# Reading an antibody interface on a FeoA-like domain

The target is a ferrous iron transporter FeoA-like domain-containing protein from Petrotoga.

Target sequence: MYLIELHNGDKAIVKRINGGTNLTRRLLQMGVIPGVEIKVIRNNKYGPMILEIFGNKVMIGRGMASAIEVG

The binder is an antibody Fv, with heavy (HC) and light (LC) variable domains, each numbered sequentially.

Starting design: VH: QVHLVQSGSELKKPGASVKVSCKASGYDFTDEPVKWVRQAPGQGLEWMGWILTNIGFPAYAQGFTGRFVFSLDTSVDTAFLEISSLKTEDTGIYYCATILISDSSSSSSSPSYSEVWGRGTLVTVSS VL: QSVLTQPPSASGTPGQSVNISCSGSSSVGLSQGVYWYQQLPGTAPKLLIYRSDARPSGVPDRFSGSKSDTSASLAISGLRSEDEADYYCATLDRSLMAELFGGGTKLTVL

The site spans a strand carrying target Lys15 and Arg16, a helix carrying Leu28, and a neighbouring surface around Pro34, Glu37 and Phe54. Every structure and outcome here comes from computation, not measurement. Each trial is compared with the reference, the best design so far. Residues marked HC or LC are the binder's; the rest are the target's.

## The rim around Pro34 and Phe54

Q: What do HC p.Leu52Ile, LC p.Ser31Thr and LC p.Asp93His do together?

A: Predicted affinity is much lower. HC Ile52 still packs against Pro34, and LC residue 93 still grazes Phe54, but LC Thr31 loosens serine's contact with that ring. LC Arg94 gains a hydrogen bond to the Met30 backbone. These modest differences hardly explain the loss.

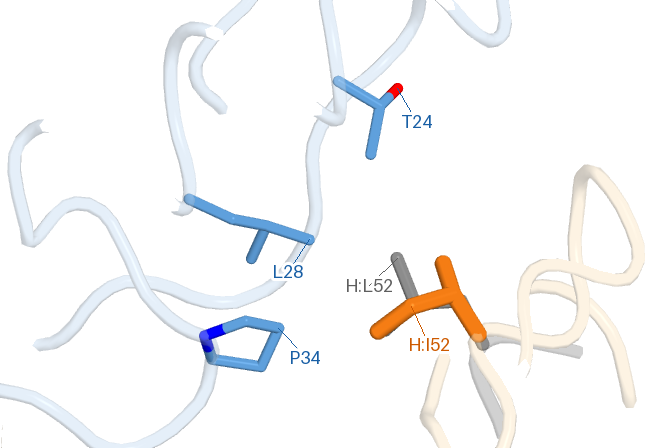
HC p.Leu52Ile beside target Thr24, Leu28 and Pro34, with old side chains gray, new ones orange and target residues blue in the close-ups. Only one of the repeated predictions is pictured each time, with dashes for its possible hydrogen bonds; the text counts only contacts that most of the models share.

Q: How do HC p.Thr30Gln, HC p.Ile101Trp, LC p.Gln32Lys and LC p.Asp93Trp fare?

A: They are predicted to impair binding severely, and no reliable pose emerges. In the reference, HC Ile101 rests on Ile13, Lys15 and Gly71, while LC Gln32 hydrogen-bonds to the Glu37 backbone. Tryptophan might crowd the first site and lysine disturb the second, but neither is tested separately.

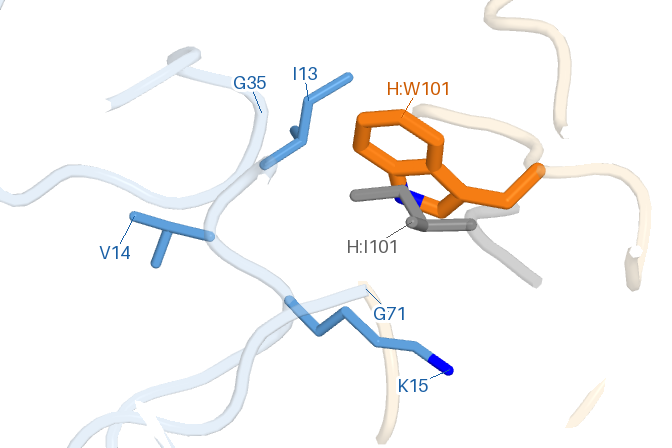
HC p.Ile101Trp near target Ile13, Val14, Lys15, Gly35 and Gly71.

## CDR-H2 and the target helix

Q: What follows from HC p.Leu52Asn, HC p.Asn54Asp, HC p.Ser104Gly and LC p.Tyr35Leu?

A: Predicted affinity is far lower, and the binder's placement is uncertain. HC Asn54 ordinarily lies against Arg16 and hydrogen-bonds to the Ile17 backbone. Aspartate lacks its donor group, and HC Asn52 offers Pro34 a less oily surface; either could contribute.

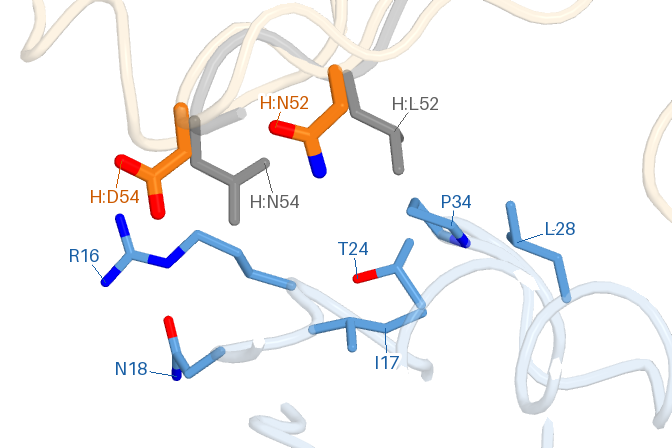
HC p.Asn54Asp and p.Leu52Asn laid onto the earlier pose, near target Arg16, Ile17, Asn18 and Pro34.

Q: And HC p.Ile55Thr alone?

A: It is predicted to improve binding, and becomes the reference. Isoleucine packs against Thr24, whereas threonine only brushes Ile17 and Gly19. HC Asn54 gains a hydrogen bond to Asn18 and LC Leu92 reaches Gly35, although HC Trp50 loses its packing on Ile33 and HC Leu52 on Pro34. A smaller, polar side chain may let the loop settle against this backbone-rich edge.

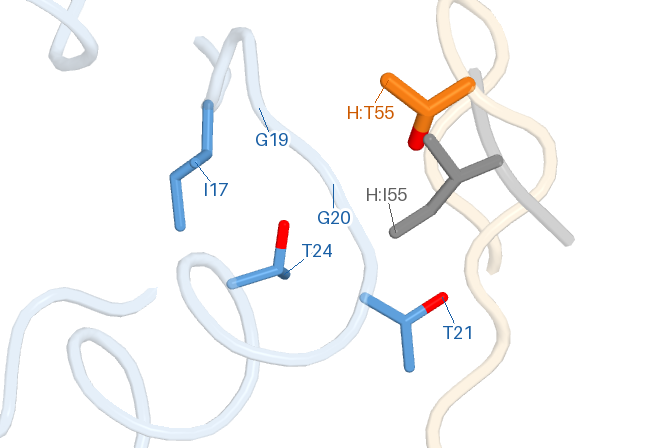
HC p.Ile55Thr near target Ile17, Gly19, Thr21 and Thr24.

## The CDR3 loops and their neighbours

Q: What comes of HC p.Asp28Thr, HC p.Ser110Asp and LC p.Arg94Lys?

A: Predicted affinity is about the same, so the reference stays. LC Lys94 keeps arginine's contact with Phe54 and adds Gly31. Neither HC position touches the target consistently.

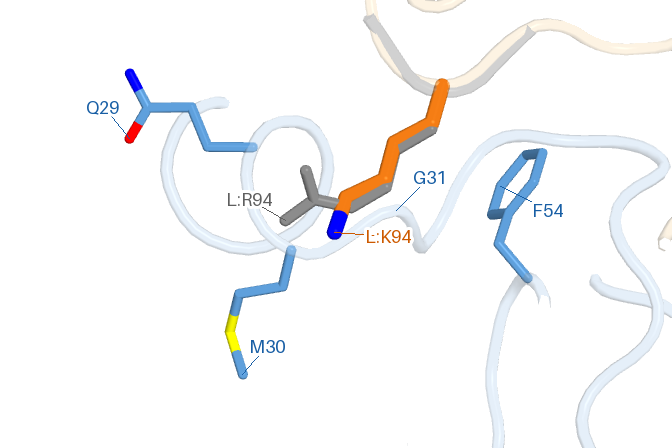
LC p.Arg94Lys near target Gln29, Met30, Gly31 and Phe54.

Q: What does HC p.Ser110Asp do by itself?

A: Predicted binding is essentially unchanged, and the substitution is not kept. Neither serine nor aspartate finds a lasting target partner at this CDR-H3 position.

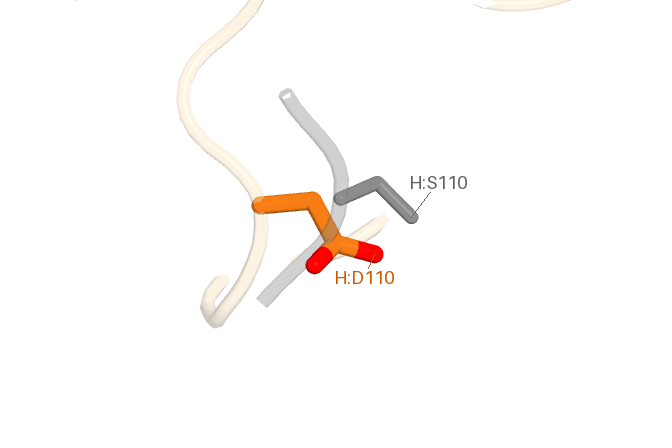
HC p.Ser110Asp, with no target residue close enough to draw.

Q: How about HC p.Glu32Tyr, LC p.Leu30Arg and LC p.Arg94Lys?

A: Predicted affinity is higher, and all three enter the reference. HC Tyr32 gives up glutamate's salt bridge to Lys15 but still packs against it, now joined by HC Asp31. An aromatic ring can suit lysine's long hydrocarbon stem. LC Lys94 again adds Gly31, and LC Arg30 makes no stable contact. The credit belongs to the set.

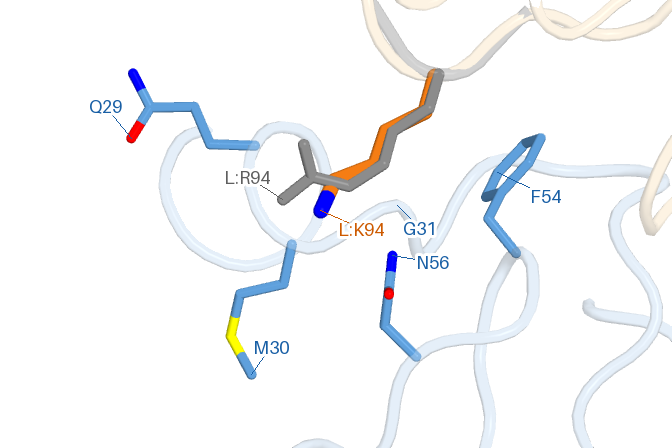
LC p.Arg94Lys near target Met30, Gly31, Phe54 and Asn56.

Q: What happens with HC p.Pro58Lys, HC p.Ser110Asp and LC p.Val28Ile?

A: The combination is predicted to impair binding greatly. The pose shifts: HC Asp110 forms a salt bridge with Arg16, but LC Gln32 loses its packing on Glu37 and LC Leu92 on Val36. The other two substituted positions lack steady target contacts, so they may act through loop shape.

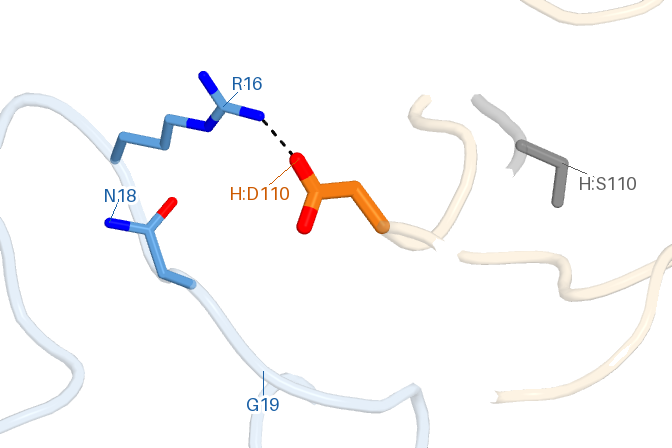
HC p.Ser110Asp near target Arg16, Asn18 and Gly19, with the old binder laid onto the new pose.

## The CDR1 loops and the charged strands

Q: Where do HC p.Thr30Ser, HC p.Tyr32Asp, LC p.Ser31Asp and LC p.Asp93Asn lead?

A: To much lower predicted affinity. HC Asp32 scarcely reaches Lys15, and HC Asp31 loses both its packing and its salt bridge there. HC Ser30 keeps the backbone hydrogen bond to Arg16, LC Asp31 still meets Phe54, and LC Asn93 stays clear. Poorer coverage of Lys15 is a plausible cause, despite the added negative charge nearby.

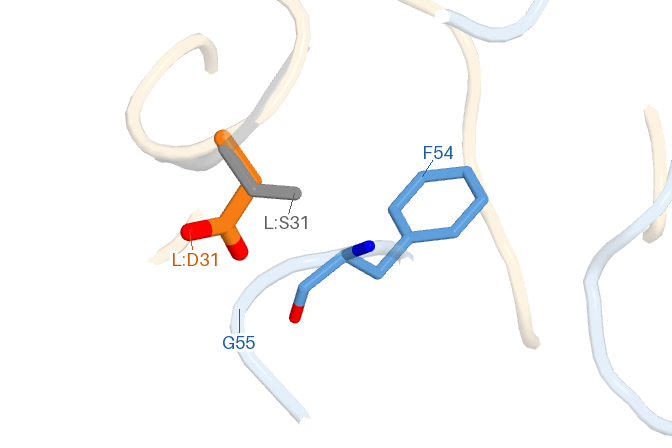
LC p.Ser31Asp beside target Phe54 and Gly55.

Q: What is the effect of HC p.Ser110Asp, LC p.Tyr35Arg, LC p.Ala54Lys and LC p.Ala98Gly?

A: Together they are predicted to improve binding, and all four are carried forward. LC Arg35 grazes Gly35 as tyrosine does, LC Gly98 newly brushes Ile33, and the other two make no lasting contact. The contacts leave the gain unexplained.

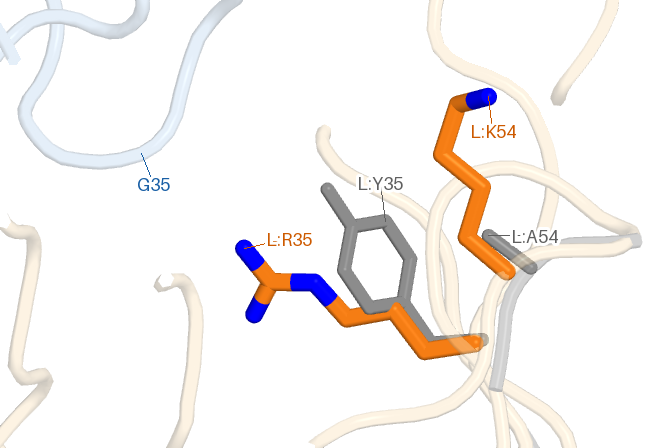
LC p.Tyr35Arg and p.Ala54Lys, with target Gly35.

Q: What about HC p.Asp31Val alone?

A: Predicted affinity is far lower. Aspartate forms salt bridges with both Lys15 and Arg16; valine instead lies against Arg25 in a different pose. Valine's side chain cannot hydrogen-bond, which suggests that this basic patch needs a polar partner.

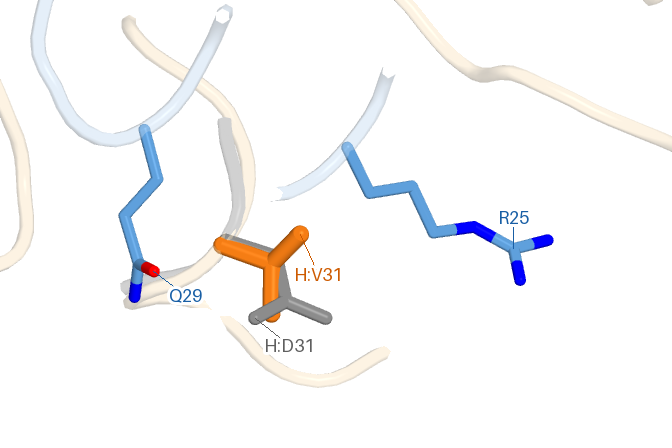
HC p.Asp31Val near target Arg25 and Gln29, with the old binder laid onto the new pose.

Q: And next door, HC p.Thr30Gln?

A: Predicted binding barely moves, and the reference stands. The hydrogen bond to Arg16 survives, as with serine, presumably because it uses the binder's backbone. Glutamine here is therefore unlikely to explain the second trial's result by itself.

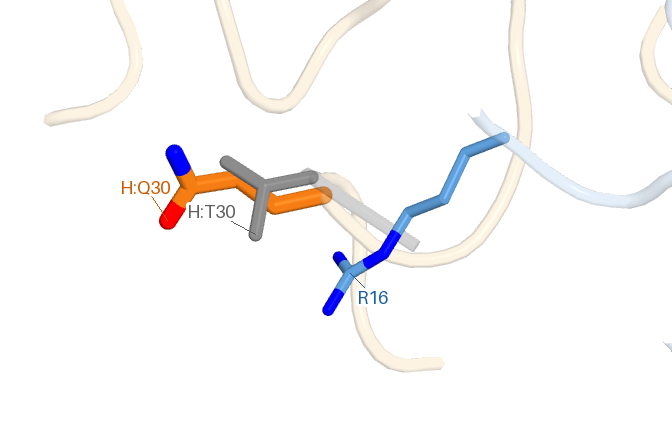
HC p.Thr30Gln beside target Arg16.

Q: How do HC p.Asp31Ser, HC p.Pro33Asn, HC p.Ile101Val and LC p.Arg51Tyr perform?

A: They are predicted to impair binding heavily. HC Ser31 only skims Lys15 and Arg16, and LC Tyr51 gives up the salt bridge to Glu37. HC Val101 retains isoleucine's partners. New backbone hydrogen bonds, from HC Asn33 to Lys15 and LC Tyr51 to Gly35, apparently cannot compensate.

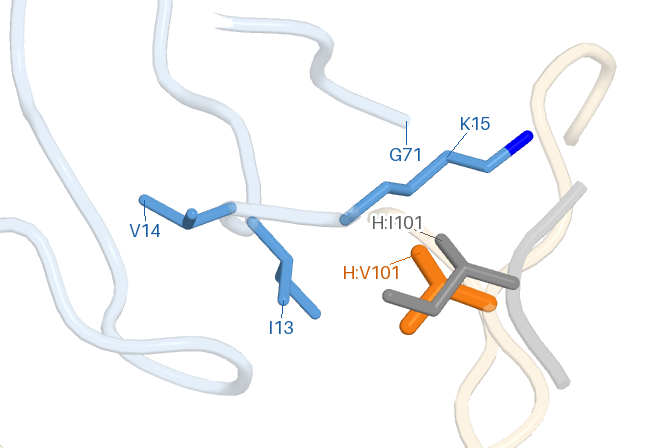
HC p.Ile101Val near target Ile13, Val14, Lys15 and Gly71.

## The surface from Gln29 to Glu37

Q: What results from HC p.Leu52Phe, HC p.Asp103Tyr, LC p.Arg51Glu and LC p.Leu92Met?

A: Predicted affinity is much lower, and the binder docks differently. LC Glu51 pairs with Arg16, whereas arginine pairs with Glu37. HC Phe52 moves to Gln29, Gly31 and Phe54, HC Tyr103 hydrogen-bonds around Thr21, and LC Met92 keeps Val36. Putting an acid opposite Glu37 may disfavor the original pose, though no substitution is isolated.

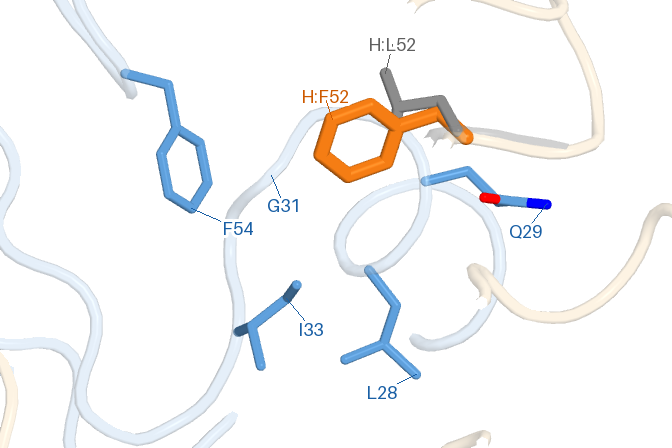
HC p.Leu52Phe near target Gln29, Gly31 and Phe54, with the old binder laid onto the new pose.

Q: What does LC p.Gln32Tyr do alone?

A: It is predicted to impair binding sharply. Glutamine packs against Val36, Glu37 and Phe54 and hydrogen-bonds to the Glu37 backbone; tyrosine holds none of these. The pose shifts, costing LC Ser31 and LC Arg51 their packing and HC Asp31 its Lys15 salt bridge. This spot seems to need glutamine's slender shape and amide, which also fits the earlier set containing lysine.

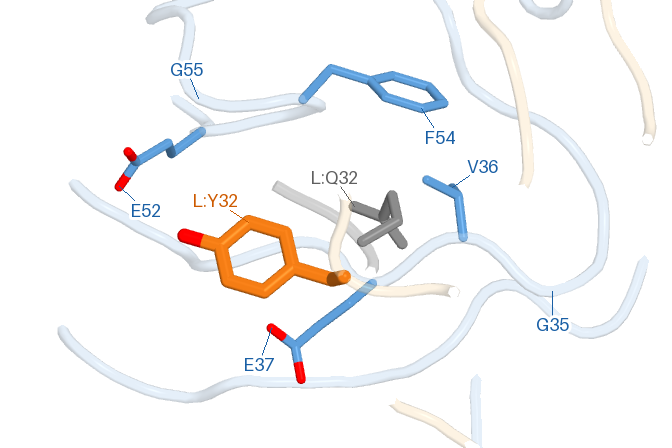
LC p.Gln32Tyr near target Val36, Glu37 and Phe54.

Q: What of HC p.Asp103Gly, LC p.Lys94Leu and LC p.Gly98Ala?

A: Predicted affinity is lower. LC Leu94 keeps Phe54 but loses lysine's contacts with Met30 and Gly31, perhaps for lack of reach. LC Ala98 no longer brushes Ile33, and HC Gly103 only grazes Gly71. Several small losses may add up.

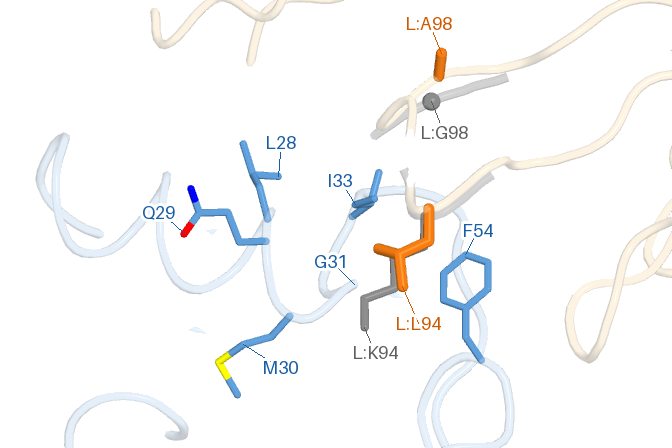
LC p.Lys94Leu and p.Gly98Ala near target Met30, Gly31, Ile33 and Phe54.

## The Ile13 to Arg16 strand

Q: How do HC p.Asp31Asn, HC p.Ser104Thr and HC p.Tyr113Ala compare with the reference?

A: Predicted affinity is comparable, and none is retained. HC Asn31 trades the salt bridges for a hydrogen bond to Arg16, which HC Leu52 now packs against. HC Ala113 loses Ile13, LC Arg51 loses packing on Glu37, and HC Thr104 stays clear. Hydrogen bonding to Arg16 may thus suffice without a charge.

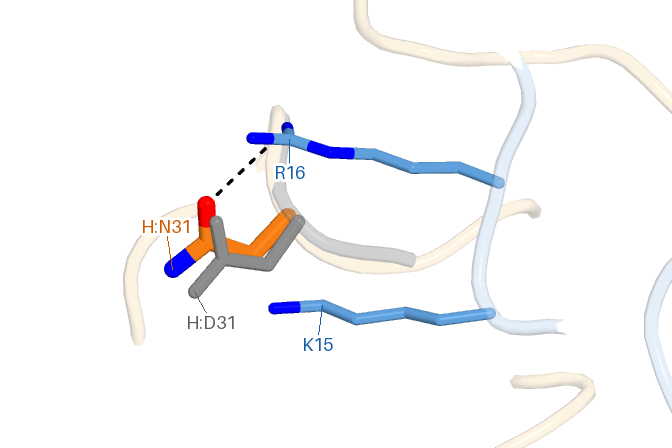
HC p.Asp31Asn beside target Lys15 and Arg16.

## What this target wants

The best design comes from the tenth trial. It carries HC p.Glu32Tyr, p.Ile55Thr and p.Ser110Asp, with LC p.Leu30Arg, p.Tyr35Arg, p.Ala54Lys, p.Arg94Lys and p.Ala98Gly. Its predicted affinity is far higher than the starting design's, and its interface is confidently modelled.

Final design: VH: QVHLVQSGSELKKPGASVKVSCKASGYDFTDYPVKWVRQAPGQGLEWMGWILTNTGFPAYAQGFTGRFVFSLDTSVDTAFLEISSLKTEDTGIYYCATILISDSSSSSSDPSYSEVWGRGTLVTVSS VL: QSVLTQPPSASGTPGQSVNISCSGSSSVGRSQGVRWYQQLPGTAPKLLIYRSDKRPSGVPDRFSGSKSDTSASLAISGLRSEDEADYYCATLDKSLMGELFGGGTKLTVL

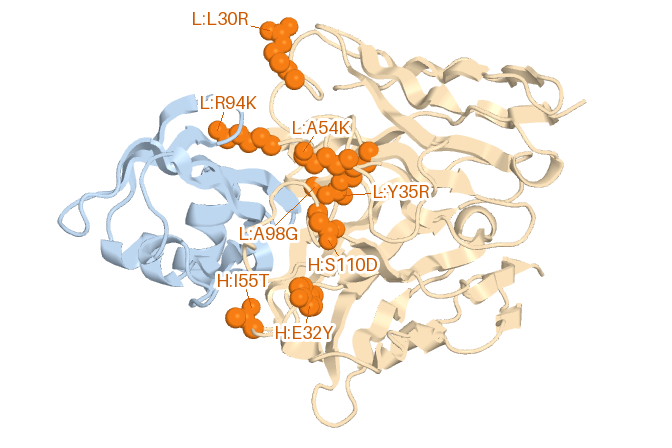
The final complex, with the target pale blue, the binder pale orange and side chains that differ from the start as orange spheres.

The predictions favor a polar partner for Arg16 at HC 31, either aspartate or asparagine, and a slender amide at LC 32 against the Glu37 backbone. Small, polar threonine is preferred to isoleucine at HC 55. Evidence from combined substitutions also favors HC Tyr32 over Lys15, HC Asn54 at Ile17 and Asn18, LC Arg51 opposite Glu37, and a long side chain at LC 94 beside Phe54.

HC Trp50, HC Phe57 and LC Met97 supply hydrophobic cover around Leu28, though none is varied, and HC Ile101 covers Ile13. HC 30 tolerates change. The predictions argue against valine at HC 31, an aromatic ring at LC 32, and new contacts that come at the cost of the established pose.